# Changing a minibinder against a STAS domain-containing protein

The target is a STAS domain-containing protein.

Target sequence: MEPFTVTKTDDATQLGLVASMDLRAAEPLLHSLHEMMAQGGKVVIDASPVERLSTPCVQILLSAAQHMEQHGIPFVVKSPSDAFVSAFDDLGLFSFLMKWPVQT

Starting binder: SNEEVKREIMELLEIVVSLLKDFGVEVDPETIYEEFLEENPIDEDEDGDEIIDKFVDFADDFQAPILKKKLAQ

In silico complex, binder last:
Amino acid sequence: MEPFTVTKTDDATQLGLVASMDLRAAEPLLHSLHEMMAQGGKVVIDASPVERLSTPCVQILLSAAQHMEQHGIPFVVKSPSDAFVSAFDDLGLFSFLMKWPVQT
Amino acid sequence: SNEEVKREIMELLEIVVSLLKDFGVEVDPETIYEEFLEENPIDEDEDGDEIIDKFVDFADDFQAPILKKKLAQ
């Protein structure tokens, strides 16, 4: 069961995250990102609803961002919540997060 | 049942092991499971959902320092 919302626009696919992004969300997140990468085009992650972002989900997002950068696919995090930012900062990844294009 | 809870934990552990392996960290899932039980003894009265919640929190505490150390390299 896919808890995430996938919205397609003219030139992008948006993945809407959920409030609790813990270990249980990891496999669905991987699946959704793999499908989006297979589609090609810009990927937008809507991080506005996130209230908890656990280590496995941070790692998955980091790996996806690095993969897409290597293949020239735009990867954007939209409206990241305080919890989303804090999870990256707690792992020492704030500088990496700052390199991502961010929309509000 | 206890067997269903253990199966669910092992499925989550497979994800944890795979993610750590991507960062070049090899861990034995049985060792992690034994460590979880040592820190979180299961009461026969405990609800399966509560046990899974404890494991999810344990796994995050287990992964975070490892990932942080690897990223500092």

Every structure and outcome here is a prediction model's view of the interface, not a lab measurement.

## Step 1: I52->R

The change I52->R, in the binder's third helix, makes a poorer predicted binder. The isoleucine only grazes target R24, and the arginine finds no lasting contact. Placing one positive charge near another may be the cost. The starting sequence remains the working design.

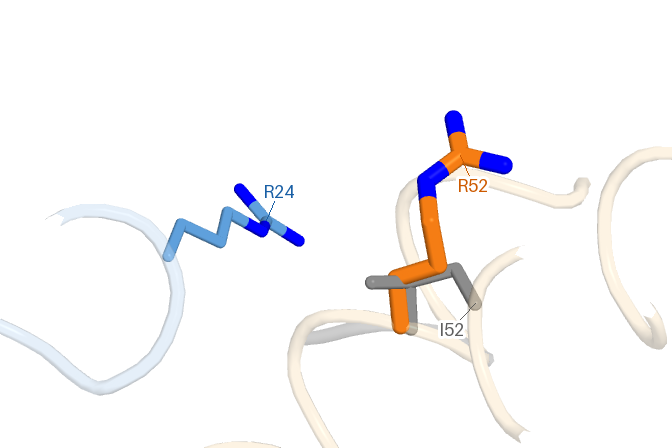
I52->R beside target R24, with the old side chain in gray, the new one in orange and the target in blue. These views use one predicted model apiece and draw its polar contacts as dashes; the text goes by what most predictions agree on, which may be fewer bonds.

## Step 2: A64->L + L67->F

With A64->L + L67->F, both in helix 3, the design ranks worse. L64 rests against target L91, which the alanine only brushed. F67 keeps the contact with target T55 and adds Q59 and L91, while binder I15 settles against target E27. The extra contact does not pay, perhaps because this patch has little room for bulk, and both changes are dropped.

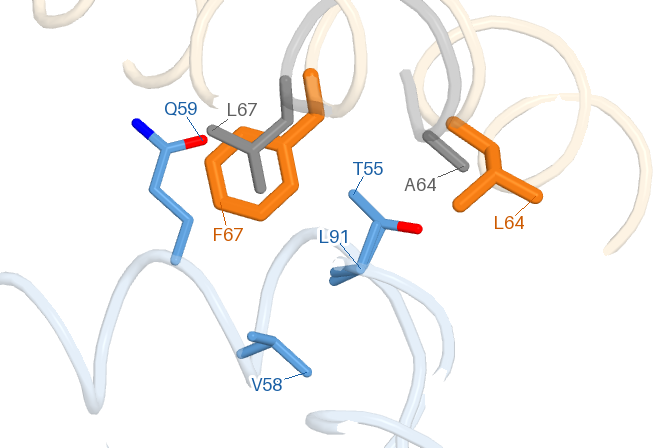
A64->L + L67->F with target T55, V58, Q59 and L91.

## Step 3: L20->I + L67->E

The variant carrying L20->I + L67->E is predicted to bind far worse. In the working design, L20 in helix 1 skims target Q59 and L67 lies against target T55. After the changes, the binder cannot be placed reliably at all. Burying a charge at position 67 is a plausible cause, though I20 may contribute. Neither stays.

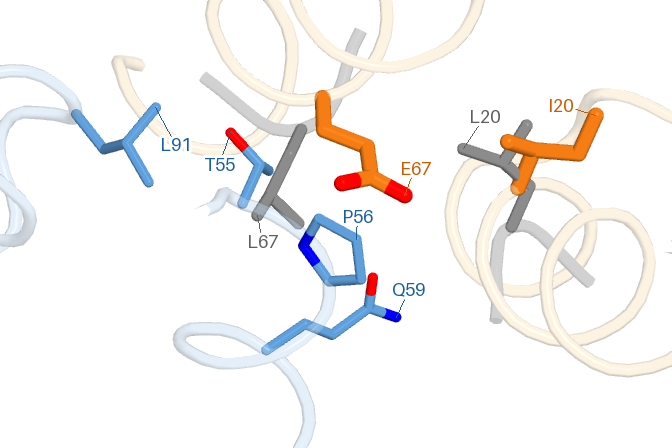
L20->I + L67->E with target T55, P56, Q59 and L91.

## Step 4: I15->T + L67->V

Combining I15->T + L67->V gives a better predicted binder. In helix 1, I15 makes only faint contact with target L23, A26 and E27. Threonine is similarly branched but carries a hydroxyl, which hydrogen bonds to E27. The smaller V67 still sits against target T55.

Giving an acidic residue a polar partner is an appealing explanation, but the valine's share cannot be separated out. Both changes enter the working design.

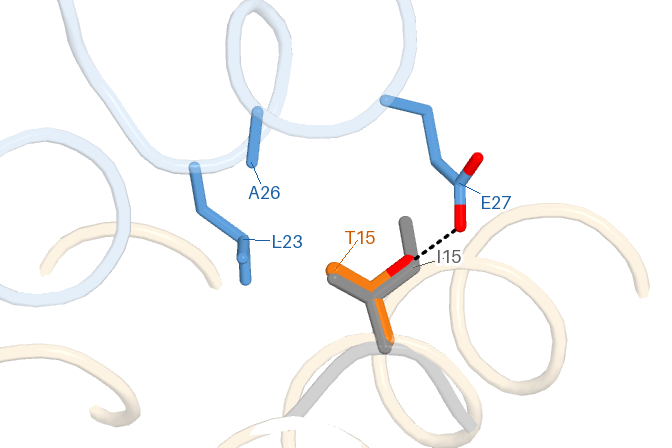
I15->T with target L23, A26 and E27.

## Step 5: L19->Y + D22->T

The helix 1 pair L19->Y + D22->T is inferior by the score. Binder L19 nestles against target P56, Q59 and I60, and its backbone hydrogen bonds to Q59. Tyrosine keeps those neighbors and forms a hydrogen bond to target E27, but the backbone bond is gone. Binder position 22 stays at the fringe of target Q59, and binder Q63 gains contact with target P56. The ring may fit less comfortably than leucine. The pair is set aside.

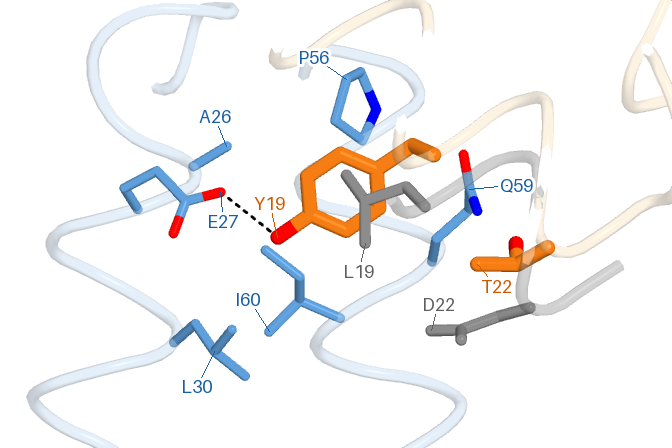
L19->Y + D22->T with target E27, P56, Q59 and I60.

## Step 6: L19->M + V67->I

With L19->M + V67->I, the design is predicted to bind worse. M19 preserves the contacts with target P56, Q59 and I60, backbone hydrogen bond included, and I67 still meets target T55. The contacts do not explain the loss. L19 and V67 stay.

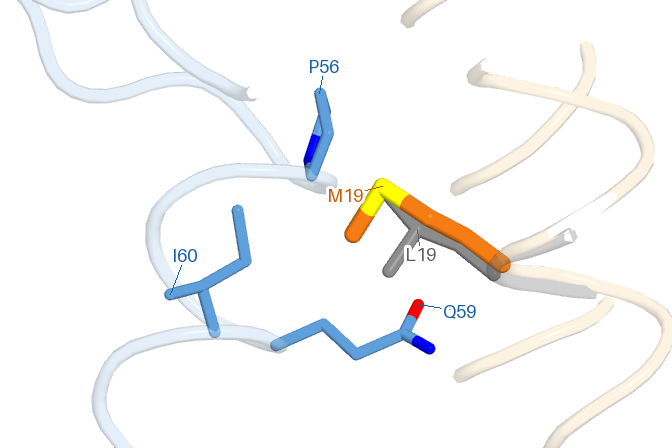
L19->M with target P56, Q59 and I60.

## Step 7: A64->V

On its own, A64->V ranks far worse. Alanine and valine both lie just within reach of target T55 and L91, so the contacts offer no clear reason. Valine branches close to the backbone and suits helices less well, so it might strain helix 3 or crowd its approach to the target. The working design keeps alanine.

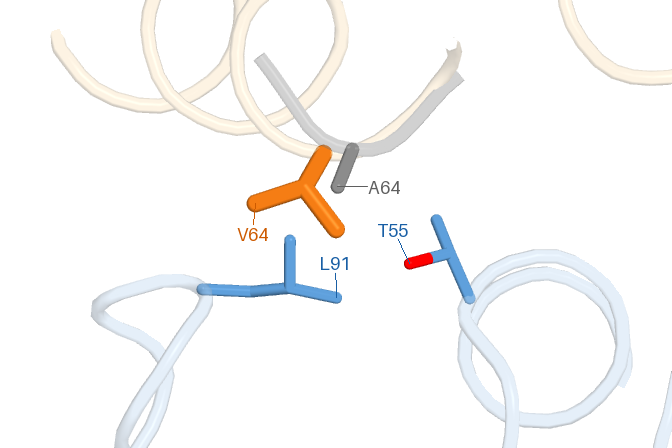
A64->V with target T55 and L91.

## Step 8: L19->I

The single change L19->I yields a poorer predicted binder. Isoleucine still touches target P56, Q59 and I60, but the backbone hydrogen bond to Q59 disappears. New contacts from binder F23 to target L62 and from binder V67 to target Q59 do not compensate. Since leucine and isoleucine differ only in branching, shape seems to matter here as well as hydrophobicity. L19 is retained.

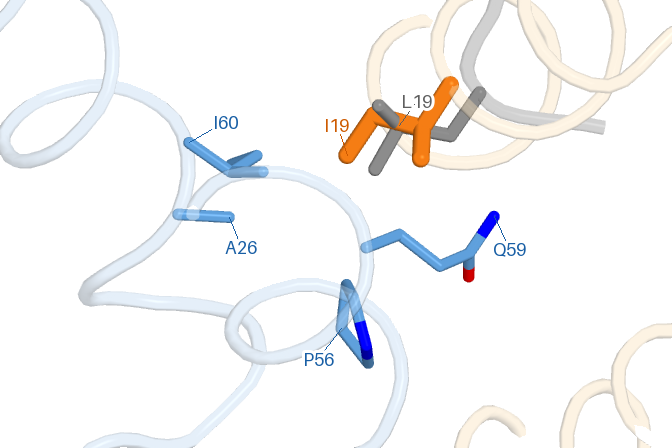
L19->I with target A26, P56, Q59 and I60.

## Step 9: Q63->H

In helix 3, Q63->H is superior by the score. The glutamine leans on target T55 alone. Histidine covers both T55 and P56 and hydrogen bonds to target Q59, while neighboring binder A64 closes in on T55. The compact ring probably suits this mixed surface by offering a flat face for packing and nitrogens for hydrogen bonding. H63 joins the working design.

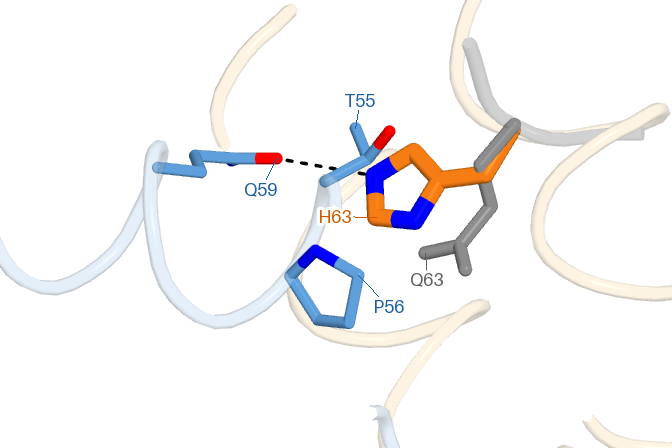
Q63->H with target T55, P56 and Q59.

## Step 10: D53->Q + V67->E

Making D53->Q + V67->E produces a far poorer predicted binder, with no trustworthy bound arrangement. The first change removes the charge that forms a salt bridge with target R24, and the second puts a charge where valine meets target T55. Both variants containing E67 lose their placement, which casts suspicion on the glutamate without isolating it. The pair is discarded.

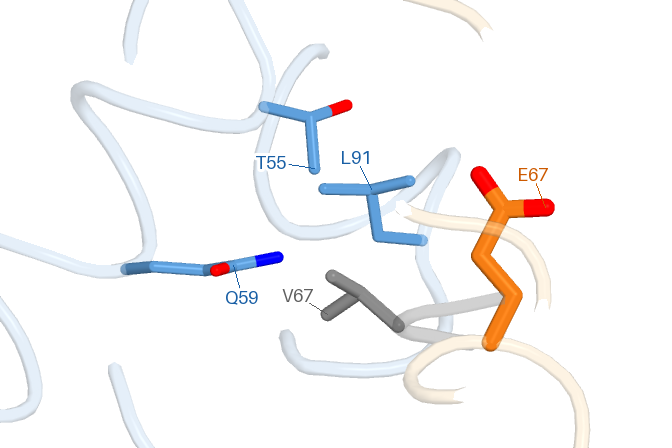
V67->E with target T55, Q59 and L91.

## Step 11: D22->E + I42->V

After D22->E + I42->V, the design ranks about the same. The longer acid at binder position 22 brushes target S63 as well as Q59, but engages neither firmly. Binder position 42, in a loop, has no stable target contact either way. These conservative changes seem too peripheral to matter, and neither is carried forward.

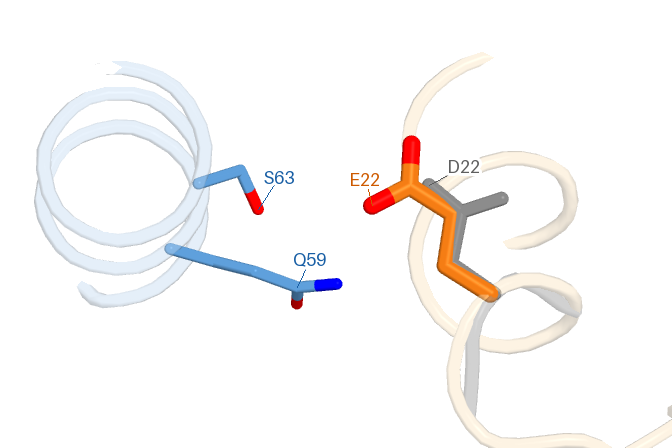
D22->E with target Q59 and S63.

## Step 12: H63->F + K68->I

The helix 3 pair H63->F + K68->I is predicted to bind far worse. F63 still covers target T55 and P56 but cannot hydrogen bond to Q59. I68 still touches target L91 but lacks lysine's hydrogen bond to the backbone of target D90.

Elsewhere, binder L19 loses both its packing and its backbone bond with target Q59, and binder A64 loses its packing on target T55, although binder D60 gains contact with target S54. Stripping out polar links, especially around Q59, is a likely cause. Neither change is kept.

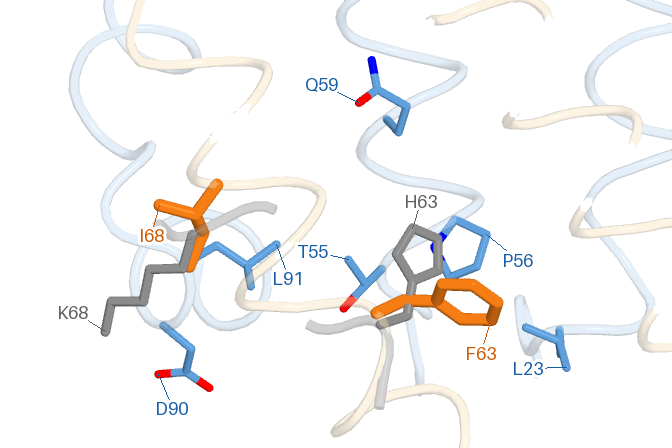
H63->F + K68->I with target T55, P56, Q59, D90 and L91.

## Step 13: V56->L + L71->A

With V56->L + L71->A, the design is roughly level by the score. L56 holds on to target L23 and R24 but gives up target D22, and A71 still reaches target L93. Binder D53 loses its salt bridge to target R24, and binder K68 its bond to target D90, suggesting that neither link is indispensable. The working design is unchanged.

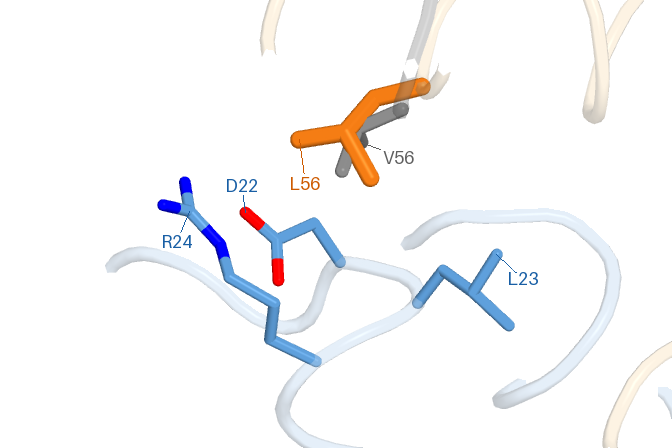
V56->L with target D22, L23 and R24.

## Step 14: D22->Q + F23->I

The helix 1 pair D22->Q + F23->I is predicted to bind better. Q22 only skims target Q59 and S63, and I23 makes less contact with Q59 than the phenylalanine does. At the binder's far end, A72 now meets target G92 and Q73 meets target F96, while K68 loses its bond to target D90 and L71 eases off target L93.

The local contacts do not explain the gain. Removing a charge and a bulky ring may let the binder settle differently. Both changes pass into the working design.

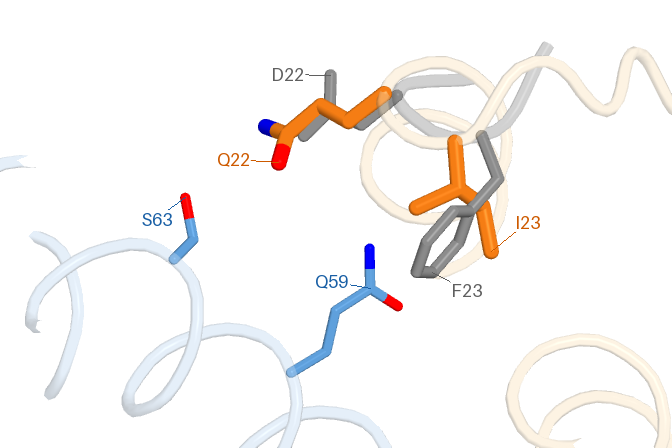
D22->Q + F23->I with target Q59 and S63.

## Step 15: L19->F + L71->I

The variant with L19->F + L71->I is far inferior by the score. F19 keeps leucine's contacts, and I71 lies against target L91 and L93. Binder D60 gains contact with target S54, and binder K68 touches and hydrogen bonds to target D90. Meanwhile, binder T15, A64 and A72 lose their packing against target E27, T55 and G92, respectively. The larger ring may shift the whole interface, though I71 could share the blame. Both are dropped.

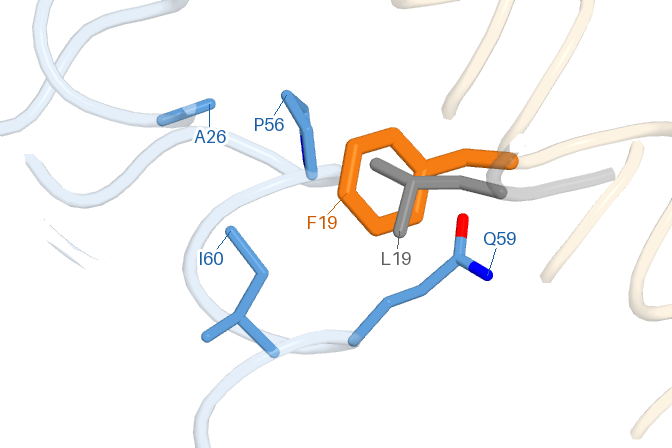
L19->F with target A26, P56, Q59 and I60.

## Step 16: A59->E

In helix 3, A59->E ranks worse. The glutamate presses against target L23, which alanine only grazes. Binder F55 also gains contact with L23, and binder D60 with target S54. However, binder T15 loses its hold on target L23 and E27, hydrogen bond included. The longer side chain seems to win contact for helix 3 at the expense of helix 1, and A59 stays.

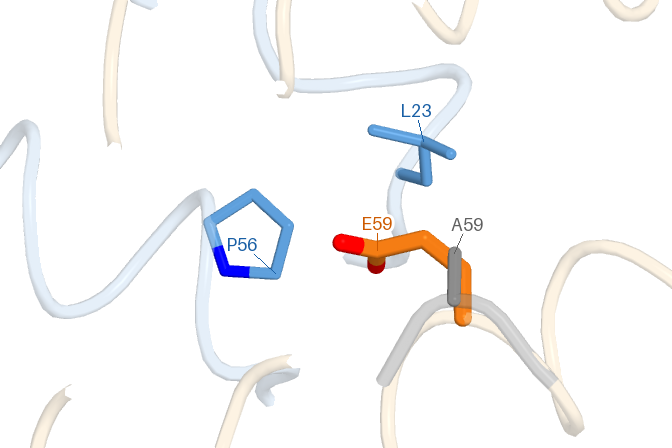
A59->E with target L23 and P56.

## Step 17: I52->V + H63->Y

Together, I52->V + H63->Y make a poorer predicted binder. V52 remains marginal to target R24, and Y63 reproduces histidine's contacts, including the hydrogen bond to target Q59. Binder D60 gains a salt bridge to target R52, and binder K68 and L71 regain their links to target D90 and L93. Yet binder T15 loses packing against target L23 and E27, as does binder L19 against Q59. The larger ring may nudge helix 1 away, though it is not tested alone. Neither change is adopted.

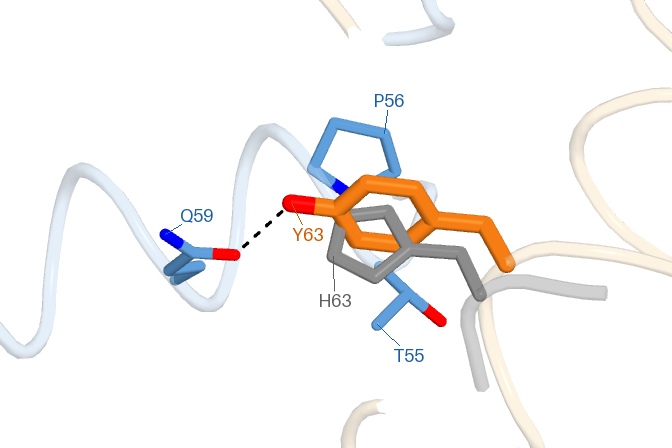
H63->Y with target T55, P56 and Q59.

## The resulting design

The best design is the one from step 14, carrying I15->T + D22->Q + F23->I + Q63->H + L67->V. It ranks far better than the start, and its interface is predicted with confidence.

Final binder: SNEEVKREIMELLETVVSLLKQIGVEVDPETIYEEFLEENPIDEDEDGDEIIDKFVDFADDFHAPIVKKKLAQ

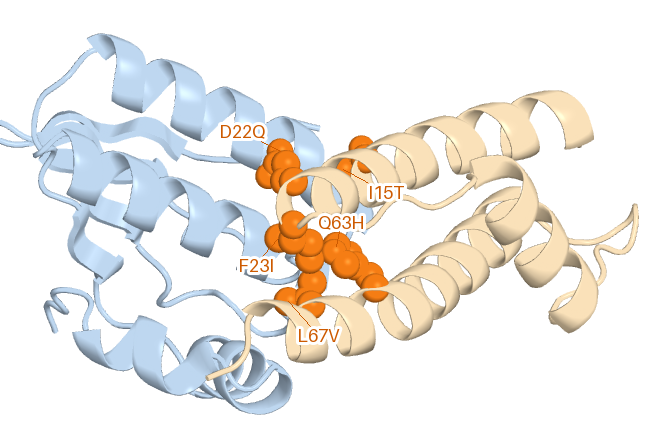
The final complex, with the target in pale blue, the binder in pale orange and side chains that differ from the start as orange spheres.

## What this target wants

The predictions favor two helices covering target L23 and the patch formed by T55, P56, Q59 and I60. On binder helix 1, that means aliphatic L12 and V16 against target L23, with a small hydrogen bond donor, T15, beside target E27. Leucine is preferred at binder position 19, where it meets target P56, Q59 and I60. Every variant replacing it ranks worse, though only isoleucine is tested alone.

On helix 3, the clearest predicted gain is histidine at position 63, which combines packing with a hydrogen bond to target Q59. Around it, the best design uses acidic D53 and D60 to engage target R24 and T55, respectively, and compact nonpolar V56 and V67 against target L23 and T55. Binder K68, A72 and Q73 extend the interface to target L91, G92 and F96.

The predictions also favor keeping alanine at binder positions 59 and 64. On the evidence of paired changes, they argue against glutamate at 67 and phenylalanine or tyrosine at 19 and 63. Extra contact alone is a poor guide: several variants add it on helix 3 while loosening helix 1, and they are predicted to bind worse.